An arginine set in a strand of the target, a peptidyl-prolyl cis-trans isomerase, offers its charged tip for hydrogen bonding beside a patch of hydrophobic side chains. The binder is a nanobody of 118 residues, numbered sequentially along the chain rather than by an antibody scheme. All structures and outcomes here are computational predictions, not laboratory measurements.

Target: MITLHTNHGDITLELNHELAPITAENFVQYCKDGFYDNTLFHRVIDGFMIQGGGMTSGLREKPTRATIQNEANNGLSNAVGTIAMARTMEPHSASSQFFININNNTFLDFKSEDMNGWGYCVFGKVTEGMDVVNKIKGVSTGSMGMHQDVPLEEVIITGTTIAE

Starting nanobody: QVQLQESGGGLVQAGGSLRLSCAASAAIFSTYIMGWYRQAPGKERAAAAAATPGGNTQAADSVKGRFTISRDNAKNTVYLQMNSLKPEDTAVYYCAAINLSPSGPSYWGQGTQVTVSS

Predicted structure:
């Protein structure tokens, strides 16, 4: 169990170490490093997802560990309340950034092992704090430089707690 | 910087059809999730349809079987075919290009009004 402490409340996650072992351990290691401390949910799209885990105040990008293998072929679906890894178009390019699905985004699911079919790896789900997620999805957003859908008042992960 | 411009909105009778267009100022369809979102008066913005670069598509449950997203890569244009329109489909419709990369931008059009009369 991992809890994200935010300035809007706590979000508790159950990670799927069986079906996404590399991805779940990568996320745990970032939490152990304190990497997510003072990072933002920097992209919020109501009707889609909330994304964070890579940028600090002023949208300053943090240096990351190495990229990981995409485990999206694990049978988990991008259903509402699931957590998945952000990545570039390269399928095996996720590092620290993640998103929480606020809709059933099944079009993001694995279809095939090619550039366009890999999808986005679900590695856990929200078990407590969906009310917090629902508060965050509704915040006012705007532009900051090249970035769109940026919360006008920053949504901050103040820390993480690993239980058990 | 990519600009998205919607067109094709207007007034239509219930049961009618419209096709919305979204023209992109650059070739982006190989890298972006293309989506149509709508906002009815007094309501939150909601997804209507989305397409991945790989051609996976999804329509929202409320419009499933009635709305279809498609694209013409040669024209850098994404379409929303809206059939069997209902008064509750009345909204401003926005085109979006969304990249789930760590640093990737999102782009939004300015919207086109669709009004369905009873």
């Amino acid at each position: 169990m991992i809890t994200l402490h935010t300035n809007h409340g706590d979000i508790t996650l159950e990670l799927n170490h069986e079906l996404a072992p590399i991805t779940a351990e990568n996320f745990v290691q970032y939490c152990k490093d304190g990497f997510y401390d003072n990072t933002l949910f920097h992209r919020v799209i109501d009707g889609f997802m909330i994304q964070g885990g890579g940028m600090t105040s002023g949208l300053r990008e943090k240096p990351t560990r190495a990229t990981i293998q995409n485990e999206a072929n694990n049978g988990l679906s991008n259903a509402v309340g699931t957590i998945a890894m952000a990545r570039t178009m390269e399928p095996h390019s996720a590092s620290s950034q993640f998103f929480i699905n606020i809709n059933n985004n099944t079009f993001l699911d694995f279809k095939s092992e090619d550039m366009n079919g890999w999808g986005y790896c679900v590695f856990g789900k929200v078990t407590e704090g969906m009310d917090v997620v629902n508060k965050i999805k509704g915040v006012s957003t705007g532009s900051m430089g090249m970035h769109q859908d940026v919360p006008l008042e920053e949504v901050i992960i103040t820390g993480t707690t690993i239980a058990e | 910087q990519v600009q998205l411009q919607e067109s094709g909105g207007g007034l239509v009778q219930a049961g009618g059809s419209l096709r919305l267009s979204c023209a992109a100022s650059a070739a982006i369809f190989s890298t972006y999730i293309m989506g149509w979102y709508r906002q009815a008066p007094g309501k939150e913005r909601a997804a209507a349809a989305a397409a991945t670069p790989g051609g996976n598509t999804q329509a929202a449950d409320s419009v499933k079987g009635r709305f279809t997203i498609s694209r013409d890569n040669a024209k850098n244009t994404v379409y929303l075919q809206m059939n069997s329109l209902k008064p509750e489909d009345t909204a401003v419709y926005y085109c979006a290009a969304i990249n789930l990369s760590p640093s990737g931008p999102s782009y939004w059009g300015q919207g086109t009004q669709v009004t369905v009369s009873s």

The arginine is target R43. In the starting model, the binder's CDR3 runs past it and places L100 among target F48, M49, F99, L108 and Y120, while CDR1 and CDR2 gather around target F107, on a short helix. Each mutant is made from, and compared with, the best design so far, termed the incumbent.

Q58→T is predicted to destabilize the complex with the target. The CDR2 glutamine hydrogen-bonds to the backbone of target N104, T106 and F107 and to the T106 side chain, whereas threonine only lies against F107. It is probably too short to reach the polar groups. Hydrogen bonds from binder L100, S101 and S106 also disappear, and the starting design remains the incumbent.

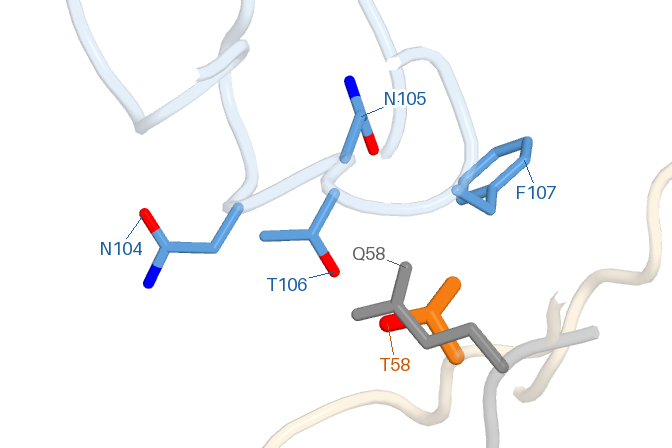
Q58→T beside target N104, N105, T106 and F107, with the old side chain gray, the new one orange and target residues blue. Dashes in these pictures mark polar contacts in a single prediction; a bond that most other predictions lack is treated as absent in the text.

If T52→S is made, binding is predicted to be better. Both residues rest against target F107, so the differences lie around this CDR2 position. Binder I33 reaches target L108, and the binder G54 backbone bonds to target K111 and N116, although binder N56 gives up its hydrogen bond to K111. Removing a methyl group may let the loop settle more closely. This mutant becomes the incumbent.

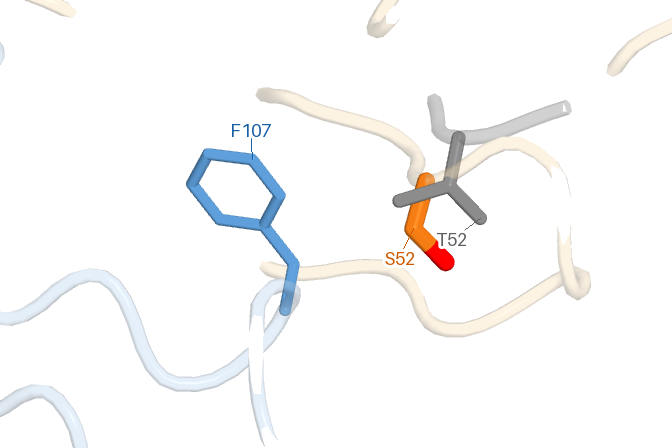
T52→S and target F107.

With S106→Y in place, the modelled target is engaged far worse than by the incumbent. The CDR3 serine hydrogen-bonds to target D149; tyrosine trades that bond for contact with target R43 and I45. Binder S101 and P102 gain contacts, but I98 leaves target I45 and S52 leaves target F107. The ring seems too large to fit without displacing other parts of the binder, and serine stays.

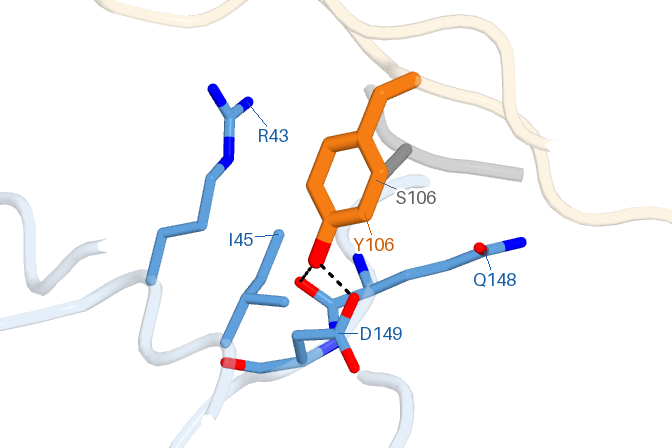
S106→Y among target R43, I45, Q148 and D149.

Under Q58→V, predicted binding is impaired. Valine touches target F107 but cannot replace the glutamine's hydrogen bonds to target N104, T106 and F107. Binder N56 also loses contact with target K111, while framework A47 meets target G47. As with threonine, a short, branched side chain appears unable to reach this polar end of the helix. Glutamine is retained.

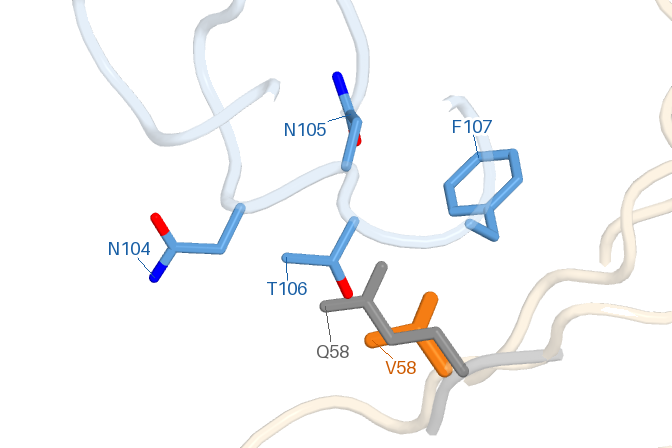
Q58→V alongside target N104, N105, T106 and F107.

Once P105→R is introduced, the nanobody is expected to be a tighter binder. This CDR3 position keeps its backbone hydrogen bond to target R43, and the long arginine side chain now lies against target M146. That added surface, or release from the proline's backbone constraint, may outweigh the loss of the bond from binder G104 to R43 and of binder Q58's packing against target T106. The substitution is carried forward.

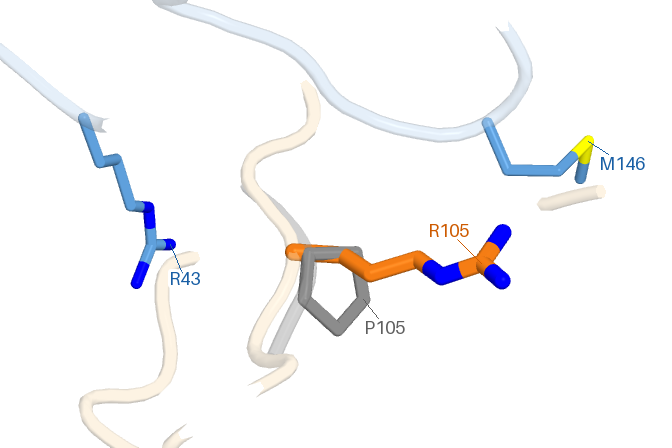
P105→R with target R43 and M146.

S101→G leaves the predicted stability of the complex essentially unchanged. This CDR3 residue bonds to target Q51 and R87 through its backbone, which glycine does equally well, so the serine side chain appears dispensable. New hydrogen bonds from binder S103 to target E61 and from binder G104 to target R43 bring no clear advantage, and the incumbent stands.

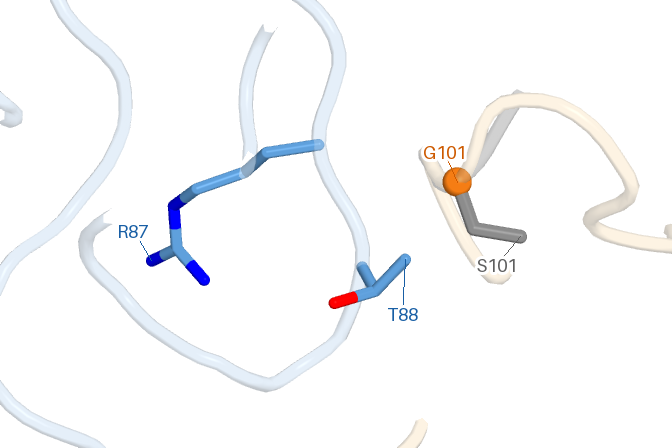
S101→G next to target R87 and T88.

If Q58→E is made, binding is likely to be comparable in the model. Glutamate loses the bonds to the target backbone, as might be expected when an amide that can donate hydrogen bonds gives way to a carboxylate. It still bonds to target T106 and touches F107. Set beside threonine and valine, this suggests that a polar tip long enough to reach T106 matters more than the full network. The incumbent keeps glutamine.

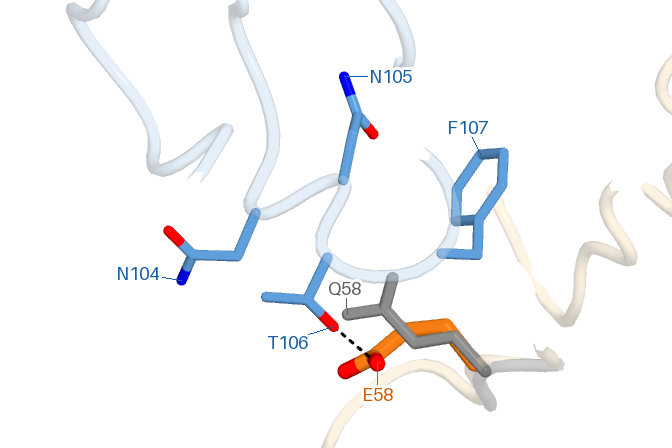
Q58→E near target N104, N105, T106 and F107.

With S106→A in place, predicted engagement of the target is worse than the incumbent's. The serine, which in the incumbent hydrogen-bonds to both target R43 and D149, is replaced by a methyl group that only grazes its surroundings. Since the substitution removes just the hydroxyl and no contact changes elsewhere, those bonds are the likely source of the difference. Alanine is not adopted.

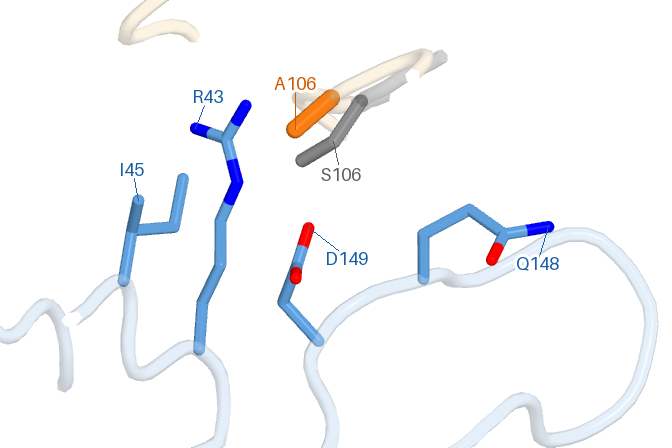
S106→A amid target R43, I45, Q148 and D149.

Under R105→F, computed binding is preserved. Phenylalanine covers target M146 and extends to H147. The position loses its backbone bond to target R43, but binder G104 regains one. Positive charge therefore seems unnecessary here, and a large side chain lying on M146 may be sufficient. With no clear gain, arginine remains.

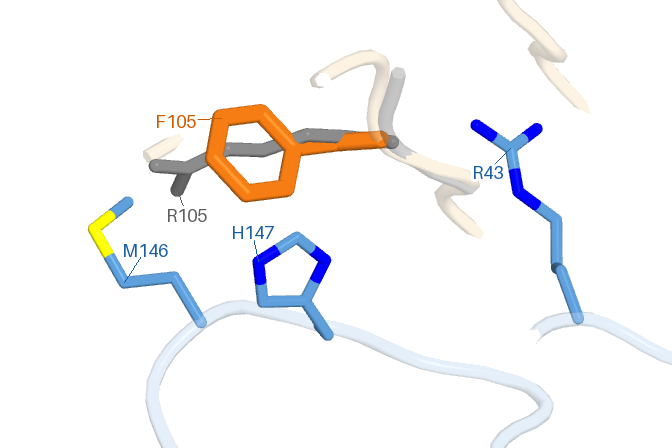
R105→F with target R43, M146 and H147.

Once L100→F is introduced, the nanobody becomes a weaker binder by prediction. Phenylalanine meets the same hydrophobic residues as leucine, target F48, M49, F99, L108 and Y120, but the backbone bond to target R87 is lost. Binder S101 also loses its bond to target Q51, and P102 no longer rests on target R87 and Q97. The larger ring probably pushes this stretch of CDR3 out of position, and leucine is kept.

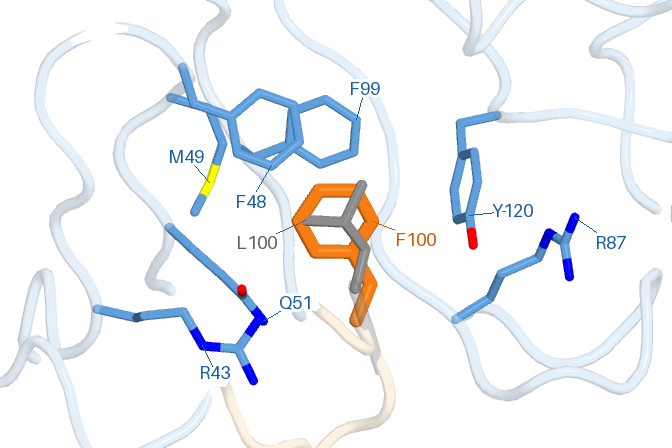
L100→F among target R43, F48, M49, Q51, R87, F99 and Y120.

I98→D/S101→L is predicted to destabilize the complex greatly. In CDR3, aspartate forms a salt bridge with target R43 and still touches F48, but abandons the isoleucine's contact with target I45. Leucine at 101 keeps the bond to target Q51 and meets T88, yet loses the backbone bond to R87; binder S52 also parts from target F107. Burying a charge beside hydrophobic residues and crowding the loop are both plausible costs, and they cannot be separated here. Neither substitution is kept.

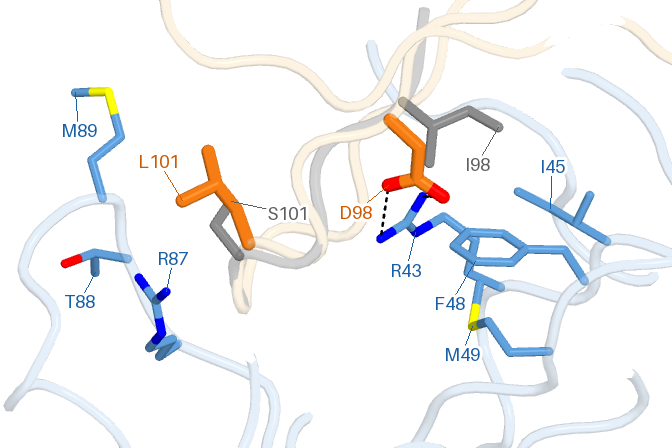
I98→D/S101→L with target R43, I45, F48, M49, R87, T88 and M89.

If S30→T is made, predicted binding is comparable. The CDR1 serine only brushes target N116, and threonine makes no lasting contact with the target. A conservative substitution at the rim presumably has little to gain or lose, and the incumbent is unchanged.

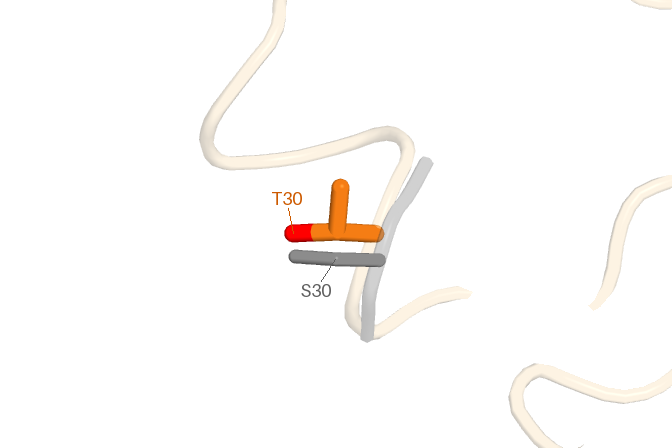
S30→T, with no target residue close enough to be drawn.

With R105→Y/S106→T in place, the target is expected to be engaged worse than by the incumbent. Tyrosine keeps the backbone bond to target R43 and lies on M146 and H147. Threonine keeps the bonds to target R43 and D149 and adds contact with I45. Nothing is visibly lost, so the contacts do not explain the result. The tolerance of phenylalanine at 105 casts some suspicion on the threonine's extra methyl, but neither substitution is tested alone. The pair is dropped.

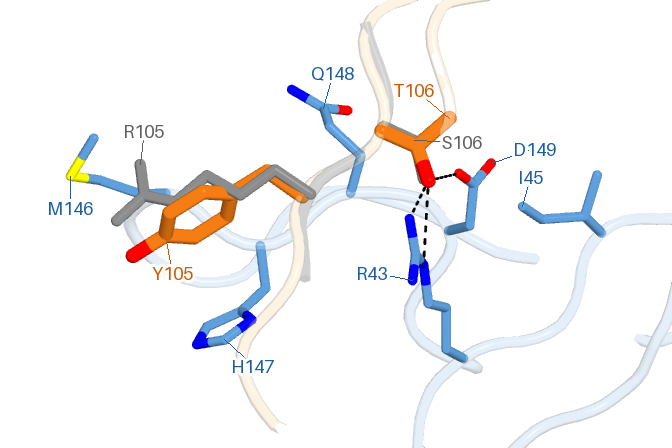
R105→Y/S106→T beside target R43, I45, M146, H147, Q148 and D149.

Under S106→Q, modelled binding is severely impaired. Glutamine retains the hydrogen bonds to target R43 and D149, adds one to the Q148 backbone and presses against I45. Elsewhere, however, binder I98 leaves target I45, S52 leaves target F107, and Q58 loses its bond to the F107 backbone. The pattern resembles that of tyrosine and suggests that bulk at 106 shifts the whole binder, whatever it gains locally. Serine stays.

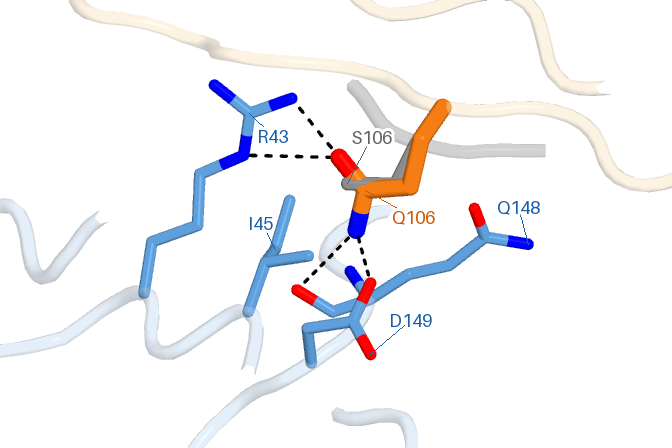
S106→Q among target R43, I45, Q148 and D149.

Once I33→V/L100→I is introduced, the nanobody is predicted to bind more weakly. In CDR1, valine still touches target F107 but no longer reaches L108. Isoleucine at 100 exchanges contact with target M49 for A86, and neighbouring binder S101 loses its backbone bond to target R87. Either the shortening or the altered branching could loosen the hydrophobic fit, and the incumbent is retained.

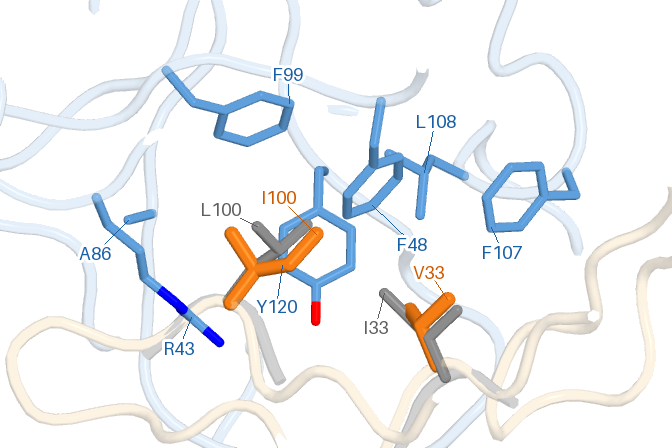
I33→V/L100→I with target R43, F48, A86, F99, F107, L108 and Y120.

G54→S has no appreciable effect on the predicted stability of the complex. Serine keeps this CDR2 position's backbone bond to target K111, lies against that lysine and bonds to the target N116 backbone. Binder S52 also gains a bond to the target F107 backbone. There seems to be room for a small side chain, but the added contacts yield no clear benefit, and glycine remains.

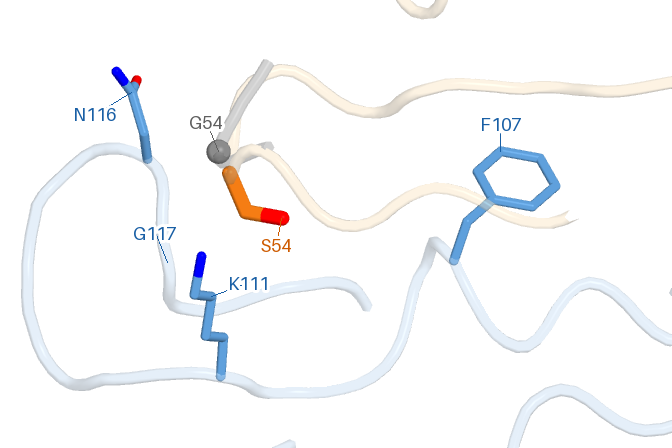
G54→S near target F107, K111, N116 and G117.

If I33→W is made, binding is expected to be much poorer. Isoleucine lies across target F107 and L108; tryptophan keeps F107 but exchanges L108 for F48. That exchange alone hardly accounts for so large an effect, though the rigid indole may be too big for the space beside the helix. Isoleucine is kept.

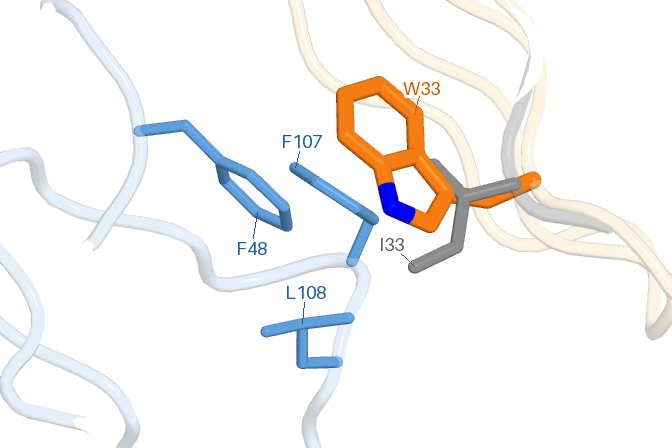
I33→W with target F48, F107 and L108.

With Y32→S/P53→I in place, the target is predicted to be engaged better than by the incumbent. CDR1 position 32 has no persistent target contact before or after. In CDR2, isoleucine keeps the proline's contact with target N116 and also reaches M89. Binder S101 gains contact with target T88, and G104 regains its bond to target R43. Hydrophobic packing against M89 is an attractive explanation, but an indirect effect of removing the tyrosine cannot be excluded. Both substitutions are carried forward.

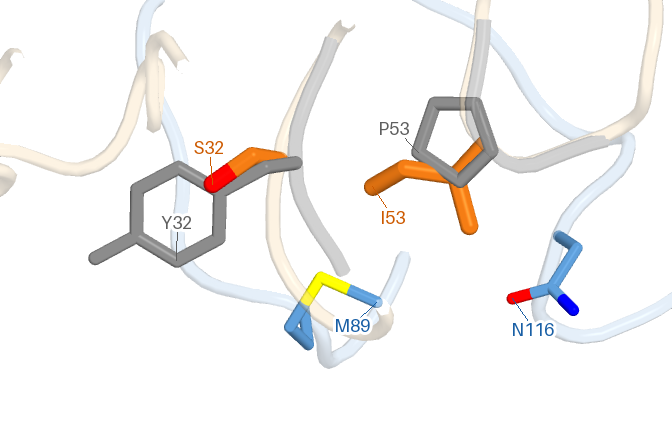
Y32→S/P53→I beside target M89 and N116.

The best design overall thus carries Y32→S/T52→S/P53→I/P105→R. Its predicted binding is far better than that of the starting nanobody, and its interface is modelled with confidence.

Final nanobody: QVQLQESGGGLVQAGGSLRLSCAASAAIFSTSIMGWYRQAPGKERAAAAAASIGGNTQAADSVKGRFTISRDNAKNTVYLQMNSLKPEDTAVYYCAAINLSPSGRSYWGQGTQVTVSS

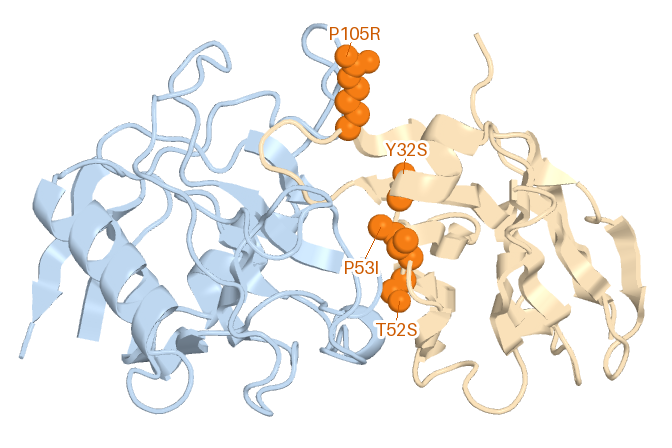
The whole final complex, with the target pale blue, the binder pale orange and side chains that differ from the start as orange spheres.

For this target, the predictions favor a CDR3 that combines a close hydrophobic fit with backbone hydrogen bonds. Leucine is preferred at binder position 100, in the pocket lined by target F48, M49, F99, L108 and Y120, with I98 against target I45 and F48. The loop's backbone bonds to target R43, Q51, R87 and Q97, and serine or glycine serves at 101. Position 106 is best as serine, small and able to bond to target R43 and D149, while framework W108 meets target I45 and D149. Position 105 accepts a large side chain, arginine or phenylalanine, against target M146.

Around target F107, the predictions favor isoleucine at binder position 33, serine at 52 and a long polar residue, glutamine or glutamate, at 58. Isoleucine at 53, reaching target M89, is supported only together with serine at 32. They disfavor aromatic rings at 33 and 100, short branched residues at 58, either added bulk or a missing hydroxyl at 106, and the pairing of aspartate at 98 with leucine at 101. In these models, a new local contact is a poor trade when it unseats the binder from target I45, R87 or F107.